Client: The target is the Calx-beta domain of mouse adhesion G-protein coupled receptor V1: GAVRWHTESLFNRVPEPTENITVVQLHIVRDKGLFGDISIHLIAKPNFLLHINNQATEDEDFVLQDSVIIMKENIKETHAEVAILPDEVPELDEGLIVTIA

The starting minibinder is: SRARMEENMRRFLAVAQERSPGMAVWRAHRGDLSPARGVAIFRGVAREARKIQGRDALRDGLEFLERQDDEDARVYARAGRRVLAEN

In silico complex, binder last:
């Protein structure tokens, strides 16, 4: 089956947390067959907006909780979790791209 | 219309992921999204799509935006065509 992001997870804006870590879920769907267990490999690319925002920080403001996710046979949907850390410079945009490898 | 700009971004990504590995984009942001800001973000997304998903995926998404009866979508498409022409 084909693995892809749920449409709702393709582009999102998340309010920056002020003190606590916020965990968000990115929904992954499988279509075109549910045969067998599959491993989903994820790659996170933080700070893709750095050159646009002239950001000084290159800190890990986003943490991909697990880079490999197992979808069991006949499961159509799962999720990845991303932790969003409080930003030291709150007026700047910070961007994250998560790719299904 | 911020909602329309975000929806055009989402539609672009949905088309691009049909040809190549999917790419989900998240922003941490505290203010409203101005039109100029939206274009700048889309240009960044287009560059990453070109790099990660390939030129054909980028082109598919841009052709989708170009076909929309939506001036905001065409603004994004023009910016993306500049990215496609780089190199």
């Amino acid at each position: 089956g084909a693995v892809r992001w749920h449409t709702e997870s393709l582009f999102n804006r998340v309010p920056e947390p002020t003190e606590n870590i916020t965990v968000v879920q990115l929904h992954i769907v499988r279509d075109k067959g549910l045969f067998g267990d599959i491993s989903i490999h994820l790659i996170a690319k933080p700070n893709f907006l750095l050159h646009i925002n002239n950001q000084a920080t290159e800190d890990e403001d986003f943490v991909l909780q697990d880079s490999v996710i197992i979808m069991k046979e006949n499961i159509k949907e799962t999720h990845a979790e991303v932790a969003i850390l409080p930003d030291e410079v709150p007026e700047l945009d910070e961007g994250l791209i998560v790719t299904i490898a | 219309s911020r909602a329309r700009m975000e929806e055009n971004m989402r539609r672009f990504l949905a088309v691009a992921q049909e040809r190549s590995p999917g790419m989900a984009v998240w922003r941490a942001h505290r203010g409203d999204l101005s039109p100029a800001r939206g274009v700048a973000i889309f240009r960044g997304v287009a560059r990453e799509a070109r790099k990660i998903q390939g030129r054909d995926a980028l082109r598919d998404g841009l052709e989708f935006l170009e076909r929309q009866d939506d001036e905001d979508a065409r603004v994004y498409a023009r910016a993306g065509r500049r990215v496609l022409a780089e190199n």

Consultant: The structures and effects I describe are computed predictions, and real binding may differ.

Client: Do P21L and R27K together damage binding? The binder's loop residue P21 touches target I100. Its strand residue R27 pairs with the target's backbone, touches F11 and salt-bridges D93, close to the positive R13.

Consultant: They do; predicted binding suffers badly. No reliable pose emerges, so I can't single out either substitution. The starting design stays as the parent.

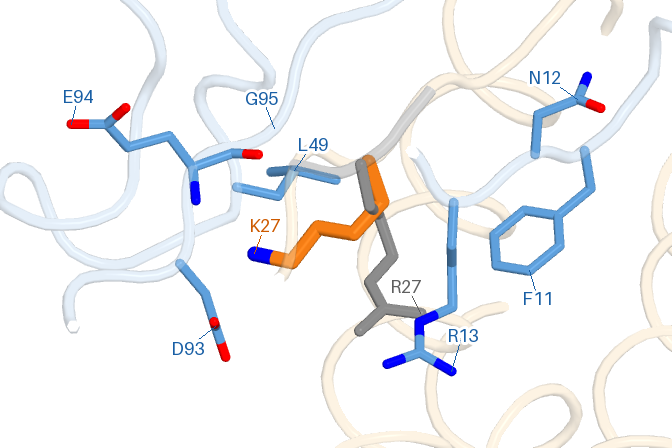
R27K near target F11, R13 and D93, with the old side chain gray, the new one orange and target residues blue. The close-ups each come from a single predicted structure, whose polar contacts are dashed; the text follows the consensus of the predictions, so the two can differ.

Client: Does R27V with R30K keep, gain or lose binding? R30, in the loop after the strand, contacts target P90 and salt-bridges E16.

Consultant: It's predicted to gain, and becomes the parent. V27 retains the backbone pairing and lies against target F11, R13 and D93, while K30 preserves the E16 bridge. Removing a positive charge beside R13 may help, though neither substitution is isolated.

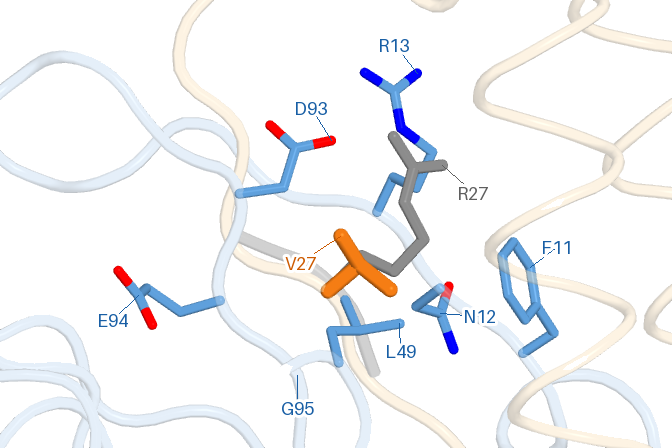
R27V beside target F11, R13 and D93.

Client: How's binding affected by A14L with V25R? A14, in the first helix, grazes target L10. Strand residue V25 touches target F11 and F48 and pairs with the backbone of L10 and N12.

Consultant: Very negatively, in the model. L14 meets target L10, but the binder shifts, and R25 trades valine's contacts for target I97. A long, charged side chain probably fits poorly against those aromatic rings, although A14L may contribute.

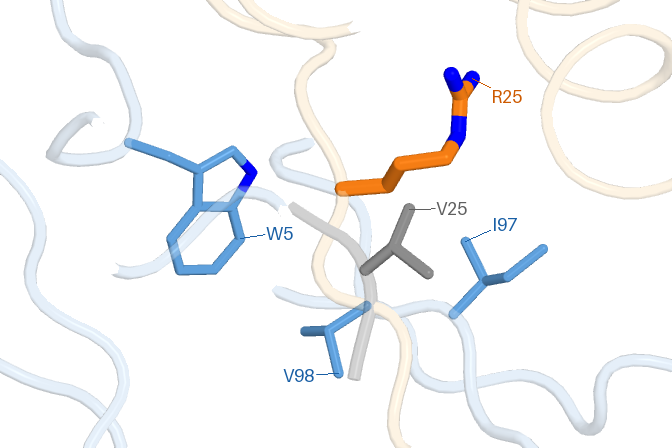
V25R near target W5, I97 and V98, with the old binder overlaid on the new pose.

Client: R2K: keep or toss? In the parent, this first-helix arginine has no consistent target contact.

Consultant: Keep; predicted binding improves, making this the parent. K2 sits near the like-charged target R13, and binder R10 moves from target T7 and L10 to F11. These contacts don't readily explain the gain.

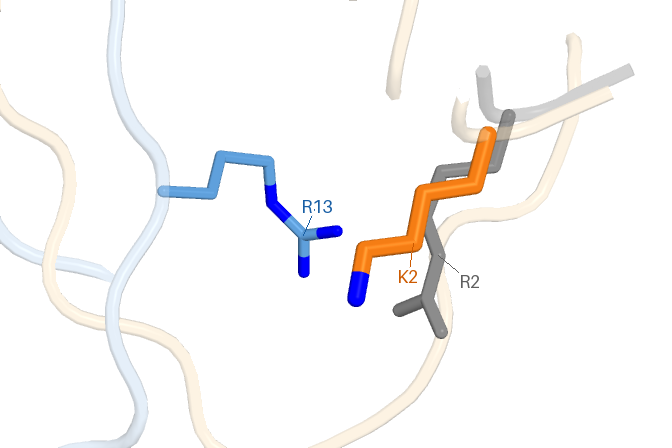
R2K near target R13.

Client: What's your estimate: does W26I strengthen, weaken or preserve binding? This strand tryptophan rests against target N12, V14, V24 and L26, and pairs with L96's backbone.

Consultant: Strengthens, by this prediction, so it's carried forward. I26 keeps the pairing and nestles among target V24, L26, V82 and L96, while its strand neighbors gain contacts. A smaller, beta-branched residue probably suits both the strand and this hydrophobic pocket.

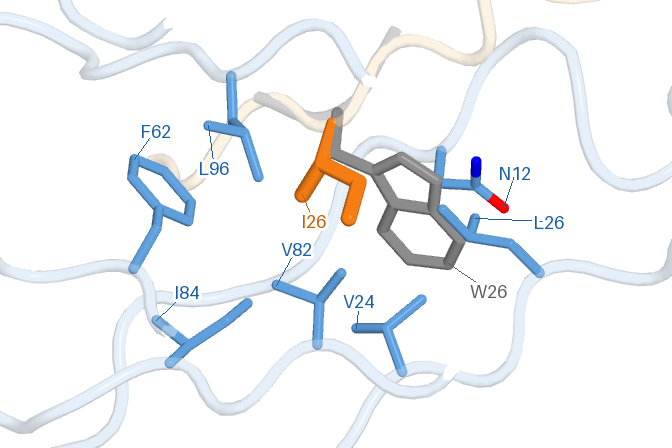
W26I among target V24, L26, V82 and L96.

Client: Which way does affinity move with Q17L? Q17, in the first helix, touches target R4 and W5 and hydrogen-bonds to W5's backbone.

Consultant: Sharply downward, as modelled. L17 makes no lasting contact. Leucine's side chain cannot form that hydrogen bond, which likely accounts for the drop.

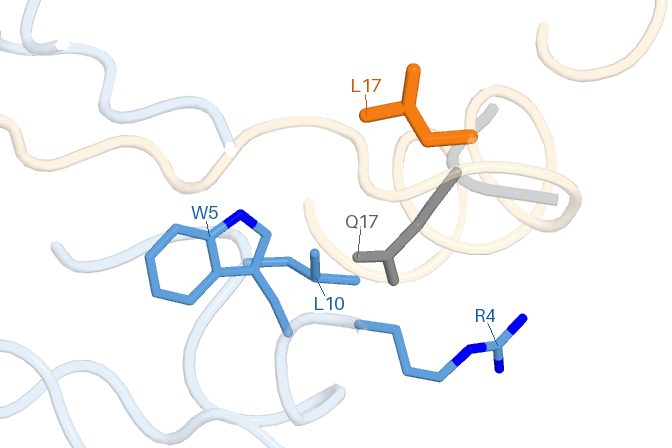
Q17L beside target R4, W5 and L10.

Client: Does K30M harm binding? This loop lysine touches target P90 and salt-bridges E16.

Consultant: It doesn't; predicted binding is stable. M30 lies along target E16, P90 and E91, so the bridge seems dispensable, or offset by packing. A tie leaves the parent in place.

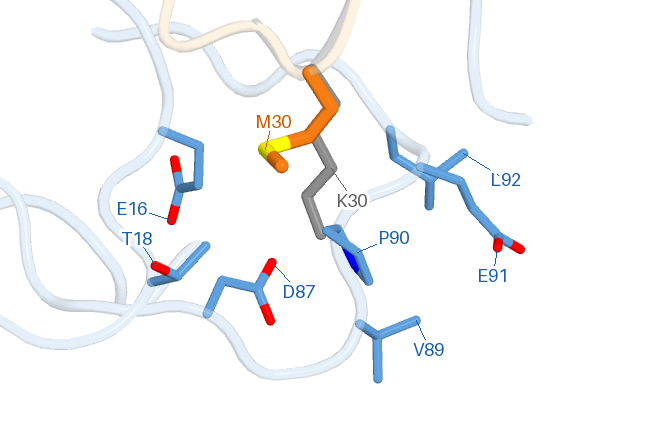
K30M near target E16, P90 and E91.

Client: Is the E48D variant expected to keep, gain or lose binding? E48, in the second helix, salt-bridges target K45 and leans on F48 and I97.

Consultant: Expected to lose binding. D48 retains only the I97 contact, and binder V25 also loses target F48. The charge is unchanged, so shorter reach is the likely cause.

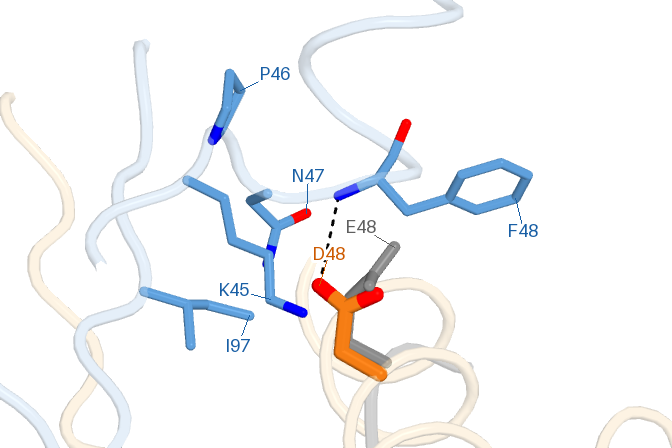
E48D near target K45, F48 and I97.

Client: How do V27Y and H29Y together affect binding? On the strand, V27 touches target F11, R13 and D93, and H29 touches target R13, V14 and P15.

Consultant: They don't, really, by this prediction. Y27 adds target L49 and a hydrogen bond to D93, while Y29 keeps histidine's partners. Contacts lost elsewhere may cancel the additions.

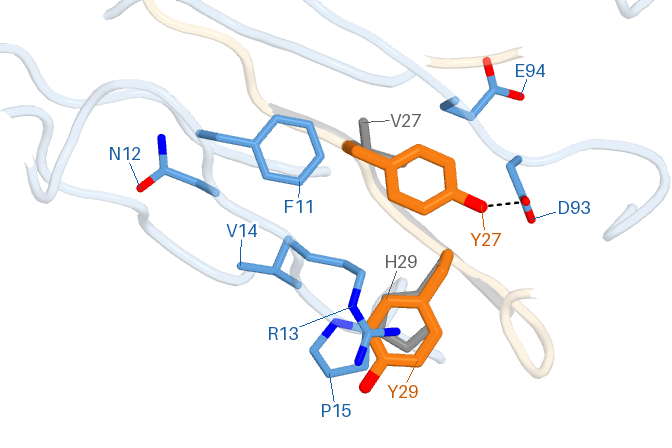
V27Y and H29Y along target F11, R13, P15 and D93.

Client: Keep or toss Q17W, which replaces the glutamine bonded to target W5's backbone?

Consultant: Toss; predicted binding worsens greatly. W17 covers target R4, W5 and L10 but lacks the hydrogen bond. Taken with leucine, this suggests that hydrophobic contact cannot replace glutamine's bond.

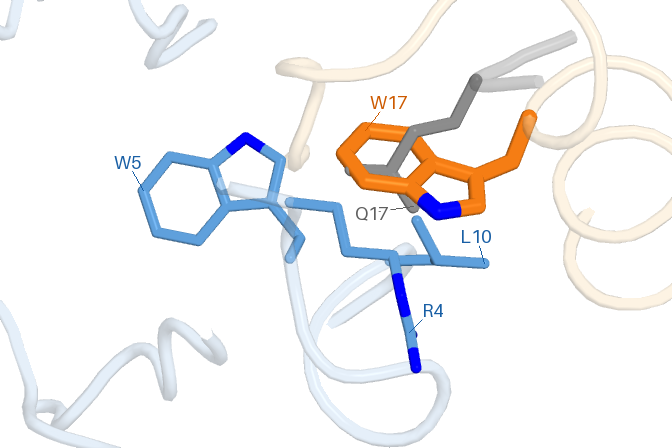
Q17W beside target R4, W5 and L10.

Client: Would I26V strengthen, weaken or preserve binding? I26 occupies the pocket of target V24, L26, V82 and L96.

Consultant: Preserve it, the model suggests. V26 touches target L26 and F62 and still pairs with L96. Valine is also hydrophobic and beta-branched, which apparently suffices. The parent keeps isoleucine.

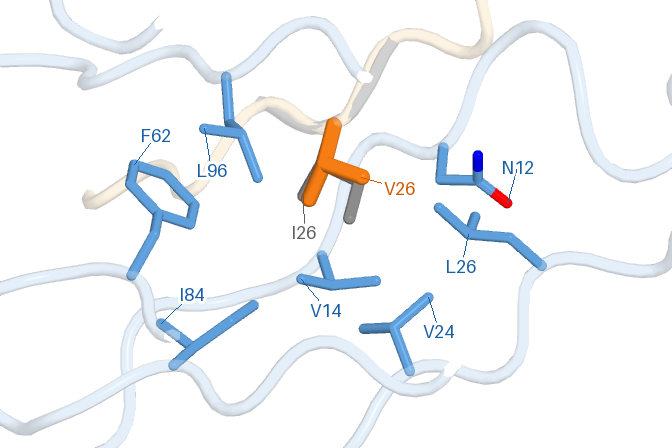
I26V among target V24, L26, F62 and L96.

Client: Where does affinity go with A28L plus K30R? Strand residue A28 touches target E16 and F62 and pairs with E94's backbone; K30 contacts target E16 and P90.

Consultant: Nowhere; computed affinity stays about level. L28 reaches target F62, I84 and E94, and R30 keeps the E16 bridge, but binder V27 loses some packing. There seems to be room for leucine, without net benefit in this pair.

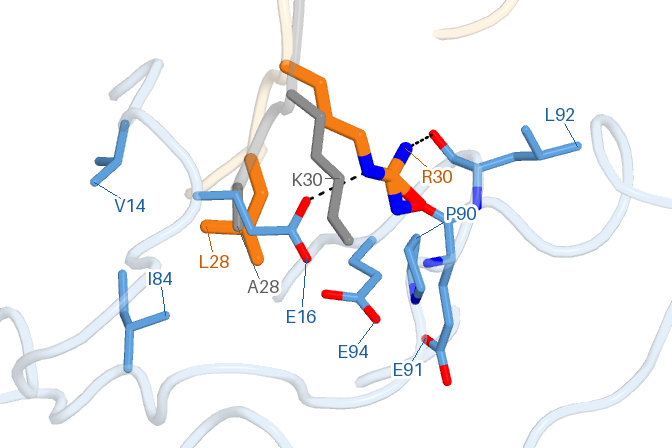
A28L and K30R near target E16, I84, P90 and E94.

Client: Do A14V and V45I together damage binding? A14 skims target R4, T7 and L10, while V45, in the second helix, touches target F48.

Consultant: They don't; modelled binding holds steady. V14 settles against target T7 and L10, and I45 gains target F11 as binder I41 loses it. The added bulk may mostly redistribute packing.

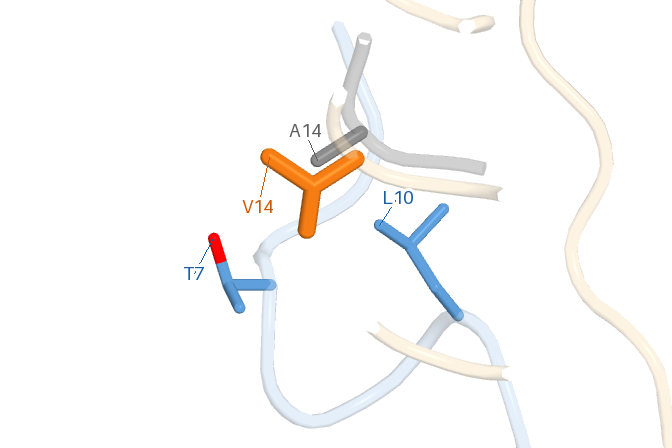
A14V beside target T7 and L10.

Client: Should I expect L33F to keep, gain or lose binding? This loop leucine rests on target R13.

Consultant: It's predicted to keep it. F33 rests on the same arginine, so the ring appears to add little.

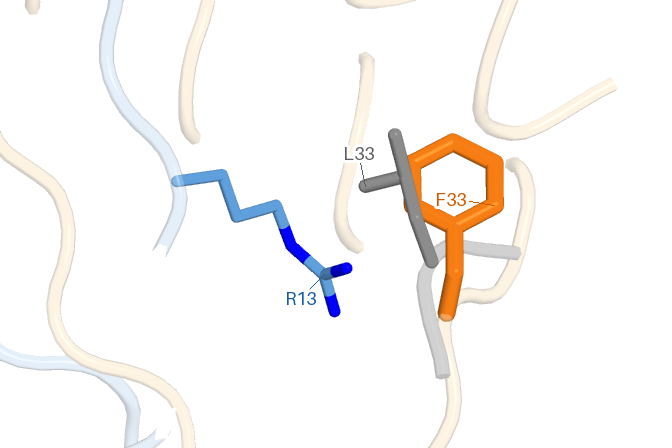
L33F beside target R13.

Client: How's binding affected by R37V? R37, in the second helix, salt-bridges target D93.

Consultant: Hardly at all, in the prediction. V37 only brushes D93, which suggests that the bridge contributes little.

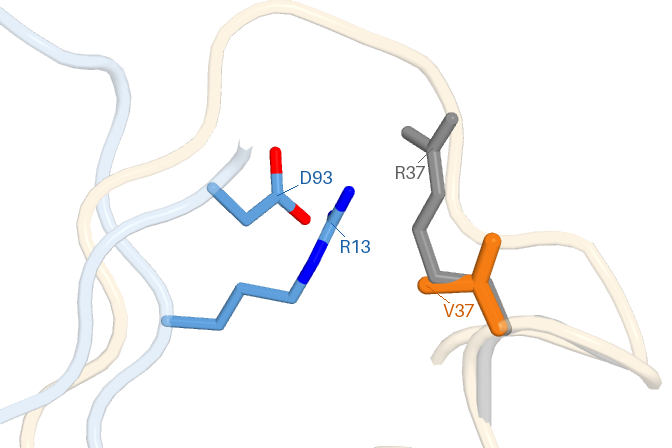
R37V near target R13 and D93.

Client: A24R: keep or toss? This strand alanine faces target W5 and L26 and pairs with V98's backbone.

Consultant: Toss; predicted binding is far worse. R24 adds hydrogen bonds to target S9, N12 and Q25, but binder V25 loses a bond to N12, and M23 loses target T99. Fitting a large, charged group into this hydrophobic spot probably costs more than the new bonds repay.

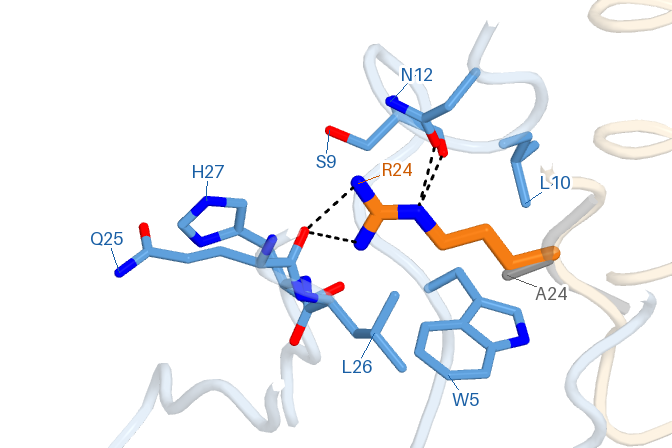
A24R among target W5, S9, N12, Q25 and L26.

Client: Does D32A with E48K strengthen, weaken or preserve binding? Loop residue D32 scarcely reaches target R13; E48 bridges to target K45 and touches F48 and I97.

Consultant: Preserves it, by the computed estimate. A32 remains marginal, and K48 loses the bridge but keeps F48 and I97. Alongside E48D, this suggests that length matters more than charge, although D32A could mask a cost.

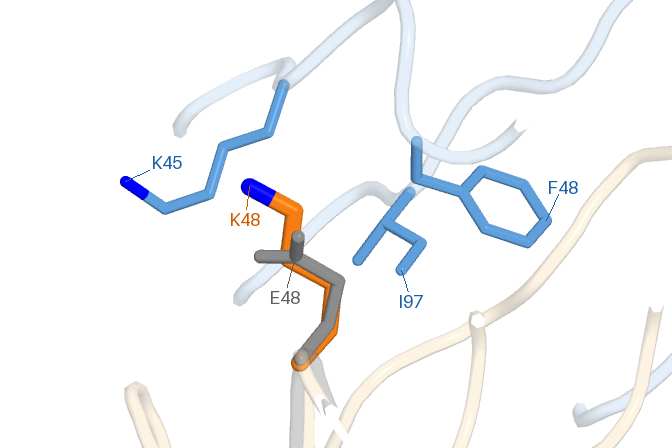
E48K near target K45, F48 and I97.

Client: Which design comes out best, and what does this target want?

Consultant: The parent carrying R2K, W26I, R27V and R30K, predicted to bind far better than the start: SKARMEENMRRFLAVAQERSPGMAVIVAHKGDLSPARGVAIFRGVAREARKIQGRDALRDGLEFLERQDDEDARVYARAGRRVLAEN

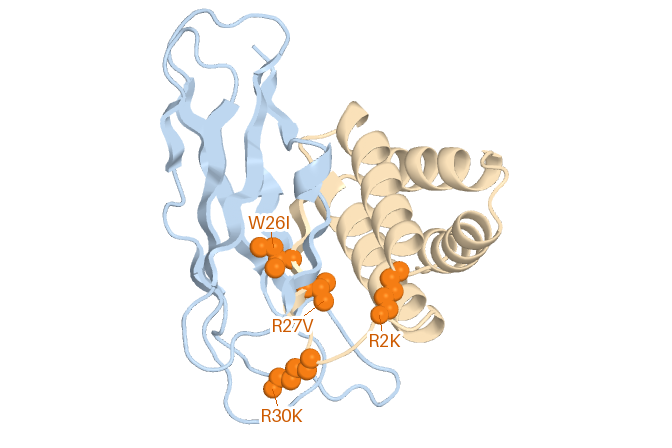
The final complex, target pale blue and binder pale orange, with side chains that differ from the start as orange spheres.

Consultant: The predictions favor a binder strand, residues 24 to 29, that pairs with target backbone on both sides. They favor small alanine at 24, isoleucine or valine over tryptophan at 26, and probably valine at 25 and an uncharged residue at 27, though those two positions change only alongside others. From the helices, they favor glutamine at 17 to bond with target W5, and a side chain at 48 long enough to reach target F48. Lysine is preferred to arginine at 2, for unclear reasons.

Binder positions 28 to 30, 32, 33 and 37 tolerate the variants tried, as do 14 and 45 with modest enlargement, and the salt bridges from 30, 37 and 48 each look optional. The predictions argue against arginine at 24 and probably 25, hydrophobic replacements at 17, and shortening 48.